# Reading an antibody interface on primosomal replication protein N

A leucine on one strand of primosomal replication protein N from Robbsia andropogonis meets the starting antibody in two ways: its backbone hydrogen-bonds to a heavy-chain loop, and its side chain lies against that loop's nonpolar residues. The binder is an Fv, a pair of heavy and light variable domains.

Target sequence (possibly one domain of the protein): MNRLQLDGTVLERGTLRYTPAGVPVLDLKLHCVSEVEEAGFSRRVEVVVPARVAGGLTDALQRLALDRSMRFAGFLAPLKQQSRTLIFHITDLQDIV

Starting design: VH: EVQLVESGGGVVQPGRSLRLSCAASGFAFSILDMHWVRQAPGKGLEWVAVITRDGSKKYYADSVKGRFTISRDNSKSTLYLQMNNLRAEDTAVYYCARKNLLNSYYDGDYRVALDYWGQGTLVTVSS VL: QSVLTQPPSVSAAPGQKVTISCSGSSSNIGSKGVSWYQQLPGTAPKLLIYDNDDRDSGIPDRFSGSKSGTSATLGITGLQTGDEADYYCGTAYGSGYGAVFGGGTKLTVL

Backbone model:
């Protein structure tokens, strides 16, 4: 199973682009701050996550306010074959209020 | 697209004041520390000031301390530099720059890298 | 504030490799992350390397960074005429919130 859920905000957006088949693609950076428990101890973790969305969800992410907290769900994949860089591919988006 | 656009530069006489602005767009301004860096003609980069993301902490280079004030308005995504009692040595291009938000796992691991810079605005202090 | 020392200039031919050094102390390079910036003539600086050896987004892998002790090095391979620029190292300064830069190195591509 390759499933990831991150709560956070969009830090920045790249330019909307299209595949040769006409599928819209948007590159993003997510800002995620959490308090996590590990081995009985609580710690604060702040991360910037490179992300990508394709298809119909690109409209929502393009319009999302940069300060709006959301729940992002998706999977991890390398940037390209043999890359050590991982990209979070967003497949679902939900409000957290 | 991330953009930083400085404005407010010009020619002023020594002892006068000038206020610089930096308009930010394309990123979440309120979660990033912001800096001013200057470069005198033909010289290298000189760090001037920093303000933390929430505006709670401000730090200055010794050369400007007491004369310059950094501020920000997160509701307008704008950074400011108030420059008082200007001297000839303050003549420079002034850049605003944002701090790269580095992943944090442990407290106290401070690293400063400025990943986007504006085009700069020229301040000339001459009599 | 020029506590970071760089050579004033370096040069090499297209296709060659150069390194640019940045010497500091235990209070800066020895304990803090090093960044490298490129400034093309007439333009603003551009981040190349952060945290000693991490490339910023979109920076080609012929740019590399390293750190040993209180010294840092920017490496550039496959030199191109478009690499002709001033290069600055930087670290955190004082309280850890501010910055300090090296004096800059002019790279000439002959």
């Amino acid at each position: 199973m390759n499933r990831l859920q991150l709560d956070g905000t969009v830090l920045e957006r790249g330019t909307l682009r299209y595949t040769p088949a006409g599928v819209p693609v948007l590159d993003l950076k997510l800002h995620c701050v959490s308090e996590v428990e590990e081995a009985g101890f609580s710690r604060r973790v702040e991360v910037v996550v490179p992300a990508r969305v394709a298809g119909g969800l690109t409209d929502a992410l393009q319009r999302l306010a940069l300060d709006r907290s959301m729940r992002f769900a998706g999977f991890l994949a390398p940037l390209k074959q043999q890359s050590r860089t991982l990209i979070f591919h967003i497949t679902d988006l939900q409000d957290i209020v | 697209e991330v953009q930083l656009v400085e404005s407010g530069g010009g020619v002023v006489q020594p002892g006068r004041s000038l206020r610089l602005s930096c308009a930010a767009s394309g990123f979440a301004f309120s979660i990033l520390d912001m800096h001013w860096v200057r470069q005198a003609p033909g010289k290298g980069l000189e760090w001037v000031a920093v303000i933390t993301r929430d505006g709670s902490k401000k730090y200055y280079a010794d050369s400007v301390k007491g004369r310059f004030t950094i501020s920000r308005d997160n509701s307008k995504s704008t950074l400011y530099l108030q420059m008082n009692n200007l001297r000839a040595e303050d003549t420079a291009v002034y850049y605003c720059a944002r701090k790269n938000l580095l992943n944090s796992y442990y407290d106290g691991d401070y690293r400063v890298a400025l990943d986007y810079w504006g085009q700069g605005t020229l301040v000339t202090v001459s009599s | 504030q020029s506590v970071l020392t760089q050579p004033p200039s370096v040069s090499a031919a297209p296709g060659q490799k150069v390194t640019i050094s940045c010497s500091g102390s235990s209070s800066n390079i020895g304990s803090k992350g090093v960044s490298w910036y490129q400034q093309l003539p007439g333009t603003a600086p551009k981040l190349l390397i952060y945290d000693n050896d991490d490339r910023d987004s979109g920076i080609p892998d012929r740019f590399s960074g390293s750190k040993s002790g209180t010294s840092a090095t920017l490496g550039i391979t496959g030199l191109q005429t478009g690499d002709e620029a001033d290069y600055y190292c930087g670290t955190a300064y004082g309280s850890g919130y501010g910055a300090v830069f090296g004096g800059g190195t002019k790279l000439t591509v002959l």

All structures and effects here come from computer prediction, so real binding may differ. Numbering is sequential along each chain, without a standard antibody scheme. Binder residues are marked heavy or light, and each step starts from the best design so far.

## Step 1: Heavy R98T

Heavy R98, at the base of CDR-H3, forms a salt bridge with target E12. What happens when a short, neutral threonine takes its place?

Result: The variant is predicted to bind much more weakly, and arginine stays. The complex has no reliable modelled arrangement, so new contacts cannot be read. Threonine lacks arginine's reach, shape and charge, any of which may matter here.

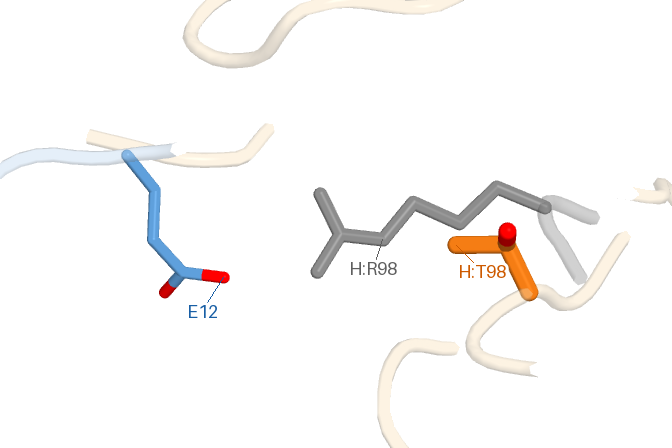
Heavy R98T beside target E12, with the old side chain gray, the new one orange and target residues blue. Dashes in these pictures mark polar contacts in a single prediction; a bond that most other predictions lack is treated as absent in the text.

## Step 2: Heavy A28Q

Heavy A28 in CDR-H1 rests against target L11 and makes the backbone hydrogen bond to it. How does a longer, polar glutamine fare?

Result: This design is predicted to bind more tightly and becomes the best so far. Heavy Q28 keeps the alanine's contacts, hydrogen-bonds to target T9 and the backbones of target V10 and L66, and lies against L66. Its amide probably reaches polar groups that alanine cannot. That seems to outweigh the loss of contacts from heavy L32 to target L11 and from heavy S104 to target E46.

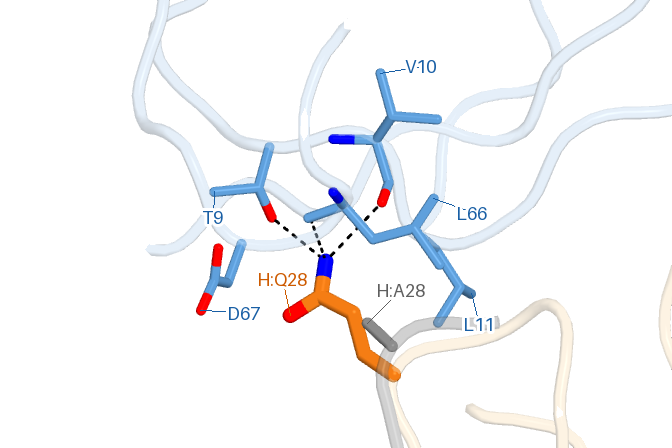
Heavy A28Q with target T9, V10, L11, L66 and D67.

## Step 3: Heavy L101F

Heavy L101 in CDR-H3 sits against target E46 and V48. What does an aromatic ring do in this spot?

Result: With phenylalanine, the antibody is predicted to bind more tightly, and the swap is carried forward. Heavy F101 touches target V47 as well as E46 and V48, although heavy E1 loses its hydrogen bond to target T15. The broad ring likely covers more of this valine-rich strand.

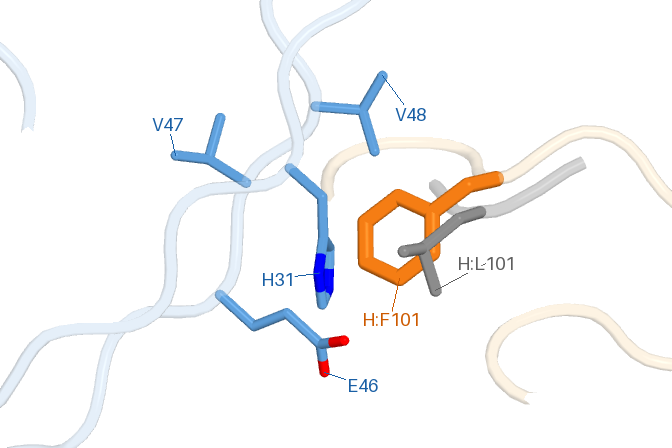
Heavy L101F with target H31, E46, V47 and V48.

## Step 4: Heavy F27Y/Q28L/Y116T

Heavy F27 grazes target L11, E12 and L66, and heavy Y116 grazes E12. Heavy Q28 hydrogen-bonds to target T9, V10, L11 and L66. What follows from changing all three?

Result: The combination is predicted to bind far more weakly and is dropped. Heavy Y27 stays marginal, and heavy T116 has no lasting contact. Heavy L28 keeps the backbone bond to target L11 and touches L11, L66 and D67, but the other hydrogen bonds vanish. So does a salt bridge between light D61 and target K80. Losing the amide is a plausible cause, though the swaps are not separated.

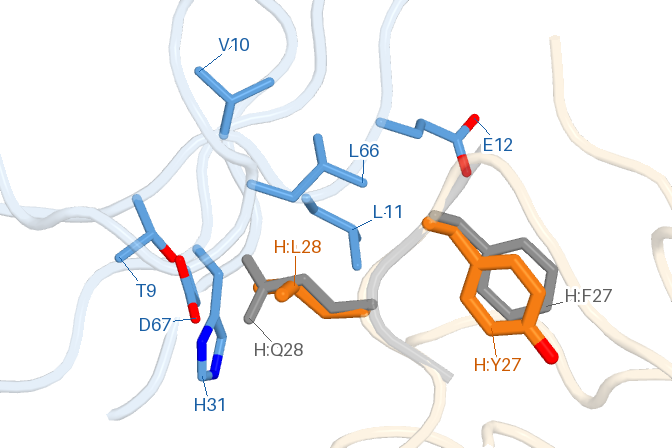
Heavy Q28L and F27Y near target T9, V10, L11, E12 and L66.

## Step 5: Heavy N103Y/D115R and light D54S

Heavy N103 lies against target V47 and hydrogen-bonds to the backbone of V48. Heavy D115 brushes target K29, while light D54 in CDR-L2 pairs with target R84. How does the design respond to these swaps together?

Result: It is predicted to bind much more weakly, so none is kept. The antibody cannot be placed with confidence. Tyrosine might crowd the strand, arginine might repel target K29, and serine gives up a charge pair, but their shares are unknown.

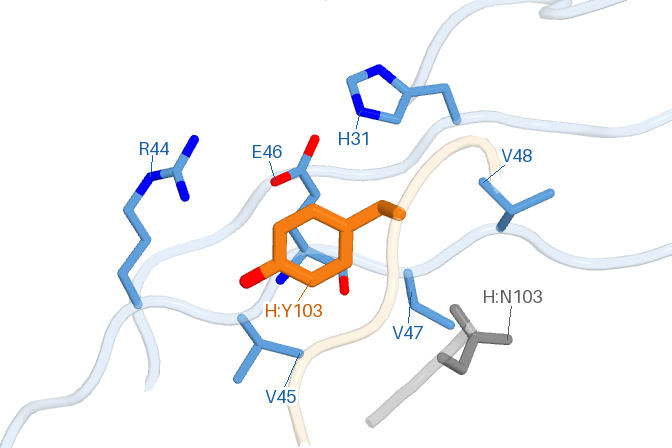
Heavy N103Y, overlaid on the earlier design's pose, along target R44 to V48 and near H31.

## Step 6: Heavy L32I/R53L and light D53Q

Heavy L32 only skims target L11. Heavy R53 in CDR-H2 forms a salt bridge with target E46 but sits near the like-charged target R44. Light D53 holds target R84 through a salt bridge and a backbone hydrogen bond. What is the net effect of an isomer and two neutral replacements?

Result: The variant is predicted to bind far more weakly and is set aside. Heavy I32 still skims target L11, while heavy L53 and light Q53 lose steady contact. Heavy F27 moves against target E12 and heavy F101 against target H31. The lost charge pairs probably outweigh that packing, though no single swap can be blamed.

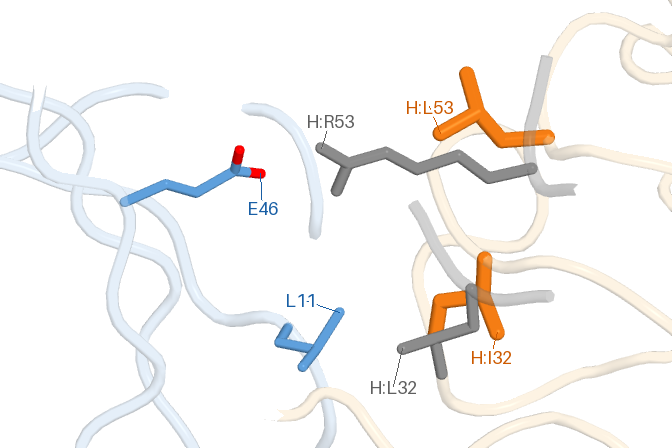
Heavy R53L and L32I with target E46 and L11.

## Step 7: Heavy F27M/I31V/F101N

Heavy F27 lightly touches target L11, E12 and L66. Heavy I31 rests on target L11 and H31, and heavy F101 covers target E46 to V48. How do smaller side chains perform?

Result: Together they give a design that is predicted to bind much more weakly, and it is discarded. Heavy M27 remains peripheral, heavy V31 keeps only target H31, and heavy N101 just reaches target V48. Heavy L102 and Y105 gain contacts along the same strand, but heavy N103 leaves target V47 and light D61 leaves target K80. Reduced nonpolar coverage is a likely explanation for the set as a whole.

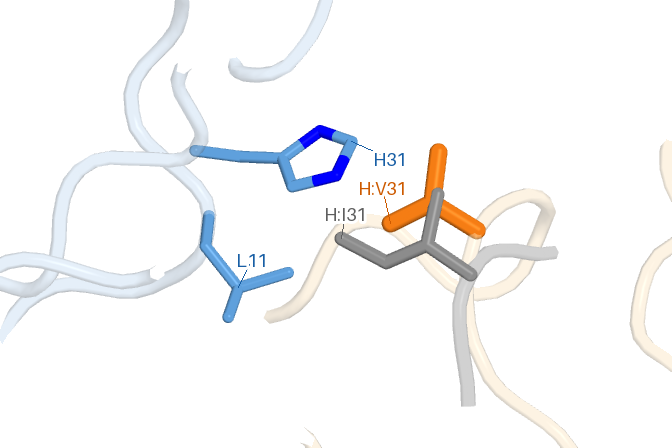
Heavy I31V with target L11 and H31.

## Step 8: Light Y93D

Light Y93 in CDR-L3 has no consistent contact with the target. Does a negative charge here matter?

Result: The variant is predicted to bind about as tightly as before, and tyrosine stays. Aspartate finds no partner either, presumably because the position is too far from the target.

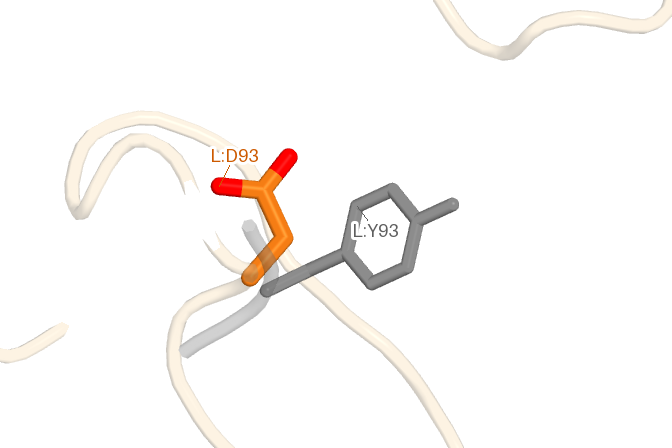
Light Y93D, with no target residue near enough to draw.

## Step 9: Heavy N100P

Heavy N100 in CDR-H3 makes glancing contact with target K29. What does proline, which restricts the backbone, do to this loop?

Result: Predicted binding is essentially unchanged, and the swap is not adopted. Heavy P100 has no steady contact, which suggests that the asparagine's touch adds little and that the loop can accommodate proline.

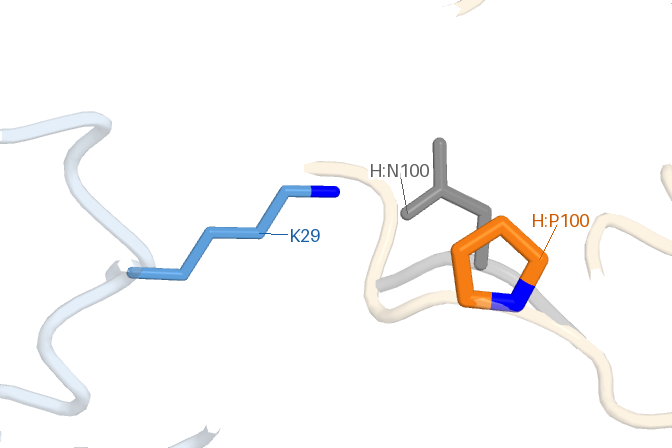
Heavy N100P near target K29.

## Step 10: Heavy G26R/I31L and light D54W

Heavy G26 skirts target L11, E12, R13 and L66. Heavy I31 sits against target L11 and H31, and light D54 has its salt bridge with target R84. How does this mix of changes in size, shape and charge turn out?

Result: The design is predicted to bind more tightly, and all three swaps enter the best design so far. Heavy R26 only brushes target E12, R13 and L66, and heavy L31 keeps the isoleucine's partners. Light W54 trades the salt bridge for packing against target R84. An indole ring can lie favorably along an arginine, and leucine may fit its patch better, but neither effect is isolated.

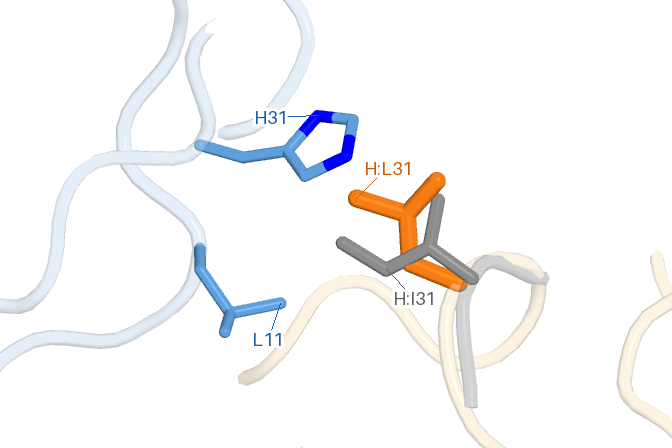
Heavy I31L with target L11 and H31.

## Step 11: Heavy R26Y

Heavy R26 lies at the fringe of target E12, R13 and L66. Does it matter whether this side chain is charged or aromatic?

Result: The tyrosine version is predicted to bind about equally well, so arginine remains. Heavy Y26 makes the same faint contacts, suggesting that a positive charge is not needed here.

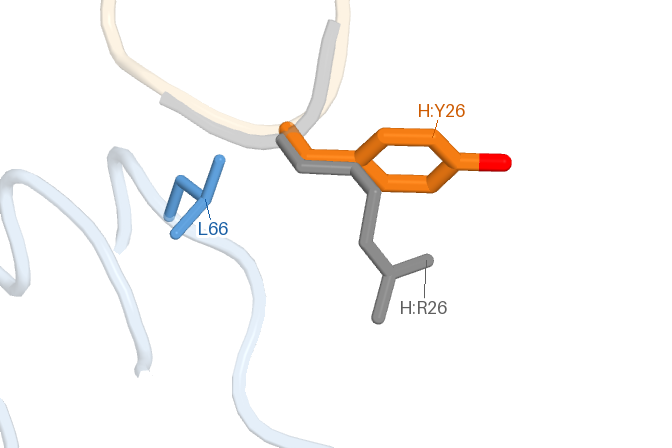
Heavy R26Y near target L66.

## Step 12: Heavy R98F

Heavy R98 pairs with target E12 but also sits close to the positive target K29. What happens with a bulky, uncharged phenylalanine?

Result: This variant is predicted to bind far more weakly and is not kept. Heavy F98 makes no stable contact, and heavy F101 slips off target V47. Heavy N100 and Y116 now hydrogen-bond to target E12, apparently without making up for the arginine. Bulk alone seems insufficient.

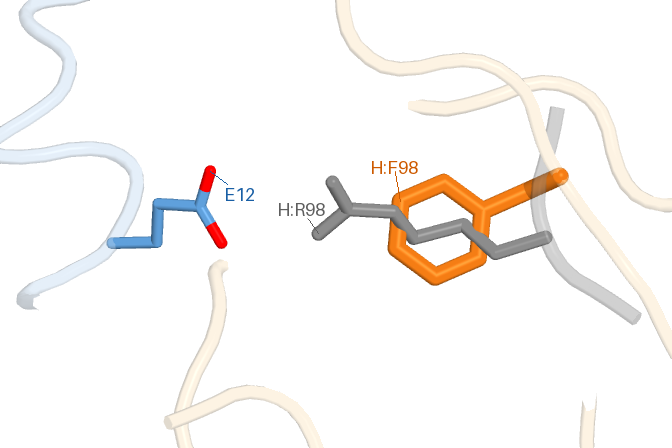
Heavy R98F with target E12.

## Step 13: Heavy D115W

Heavy D115, near the end of CDR-H3, has only slight contact with target K29. How does tryptophan fare there?

Result: The antibody is predicted to bind much more weakly, and aspartate stays. Heavy W115 has no lasting target contact. Heavy F101 loses target V47, and light D53 loses its backbone hydrogen bond with target R84, while heavy N103 gains packing with target V48 and heavy Y116 bonds to target E12. The aspartate's own contact does not explain so large a drop. It may instead support the base of the loop.

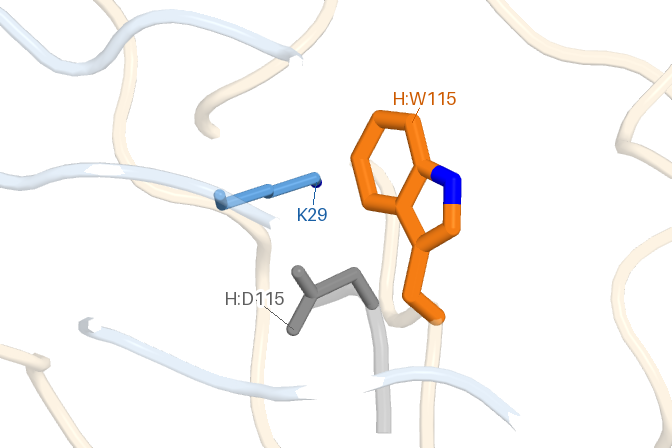
Heavy D115W near target K29.

## Step 14: Heavy F27Y

Heavy F27 still grazes target L11, E12 and L66. What does adding a hydroxyl do as the only change?

Result: Predicted binding stays about level, and phenylalanine is retained. Heavy Y27 settles against target E12 without evident benefit. This suggests that the other swaps drove the loss in step 4, although the surrounding design has since changed.

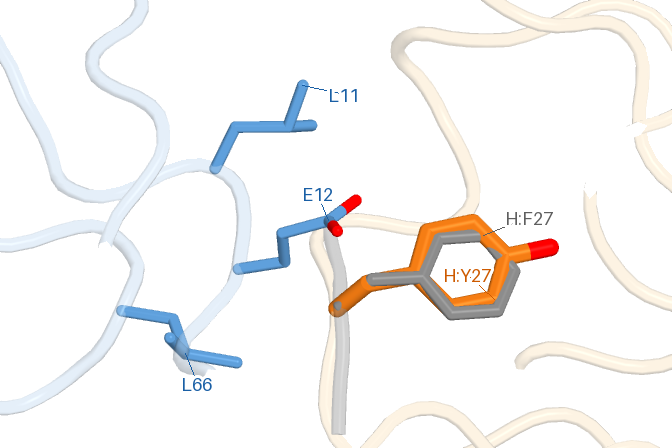
Heavy F27Y with target L11, E12 and L66.

## Step 15: Light D53E

Light D53 makes a salt bridge and a backbone hydrogen bond with target R84. What comes of lengthening the acid by one carbon?

Result: The design is predicted to bind with similar strength, and aspartate stays. Light E53 keeps the salt bridge but loses the hydrogen bond, so the charge probably matters more than the exact geometry.

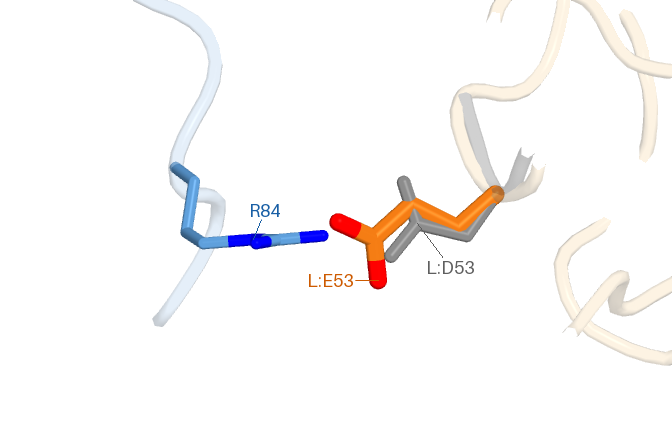
Light D53E with target R84.

## Step 16: Heavy R98K

Heavy R98 forms its salt bridge with target E12, near target K29. How does lysine, which carries the same charge, compare?

Result: The lysine variant is predicted to bind far more weakly and is left behind. Heavy K98 keeps both the salt bridge and the closeness to target K29. Heavy E1 regains target T15, but heavy F101 loses target V47 and heavy D115 ends up near the like-charged target E12. Since threonine, phenylalanine and lysine all fall short, arginine's flat guanidinium group may both engage the glutamate and organize the loop.

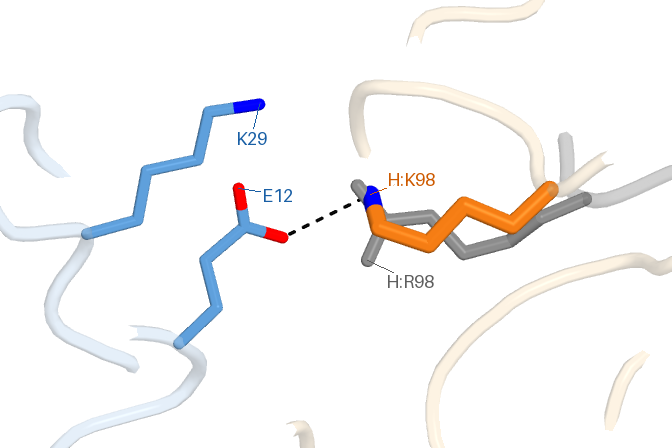
Heavy R98K with target E12 and K29.

## What this target wants from a binder

The best design overall comes from step 10 and carries heavy G26R/A28Q/I31L/L101F and light D54W. It is predicted to bind much more tightly than the starting design, with a confidently modelled interface.

Final design: VH: EVQLVESGGGVVQPGRSLRLSCAASRFQFSLLDMHWVRQAPGKGLEWVAVITRDGSKKYYADSVKGRFTISRDNSKSTLYLQMNNLRAEDTAVYYCARKNFLNSYYDGDYRVALDYWGQGTLVTVSS VL: QSVLTQPPSVSAAPGQKVTISCSGSSSNIGSKGVSWYQQLPGTAPKLLIYDNDWRDSGIPDRFSGSKSGTSATLGITGLQTGDEADYYCGTAYGSGYGAVFGGGTKLTVL

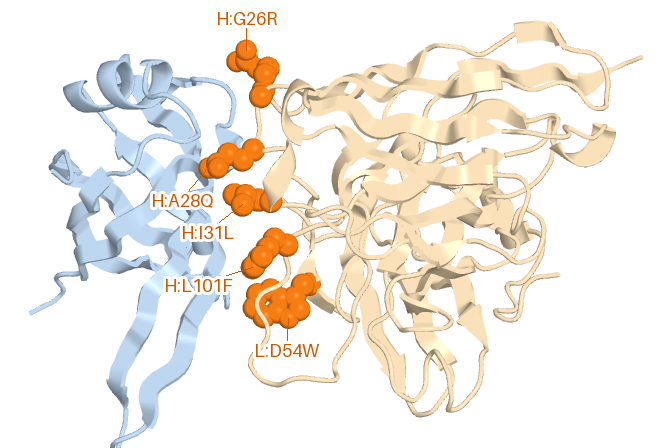
The whole final complex, with the target pale blue, the binder pale orange and side chains that differ from the start as orange spheres.

Around target T9 to E12, the predictions favor glutamine at heavy 28 to reach polar and backbone groups, leucine or isoleucine at heavy 31 against target L11 and H31, and specifically arginine at heavy 98 opposite target E12. Along target E46 to V48, they favor an aromatic ring at heavy 101. Heavy R53 and N103 supply a salt bridge and a hydrogen bond to the backbone there, though neither is changed alone.

On the light chain, the favored design meets target R84 with an acid at position 53 and tryptophan at 54, while light D61 pairs with target K80. Heavy 26, 27 and 100 and light 93 tolerate the single swaps tried.

The predictions argue against replacing heavy R98, even with lysine, and against tryptophan at heavy 115 despite that position's slight contact. They also disfavor combinations that remove the amide at heavy 28, shrink the nonpolar contacts or neutralize the charged partners of target E46 and R84 together.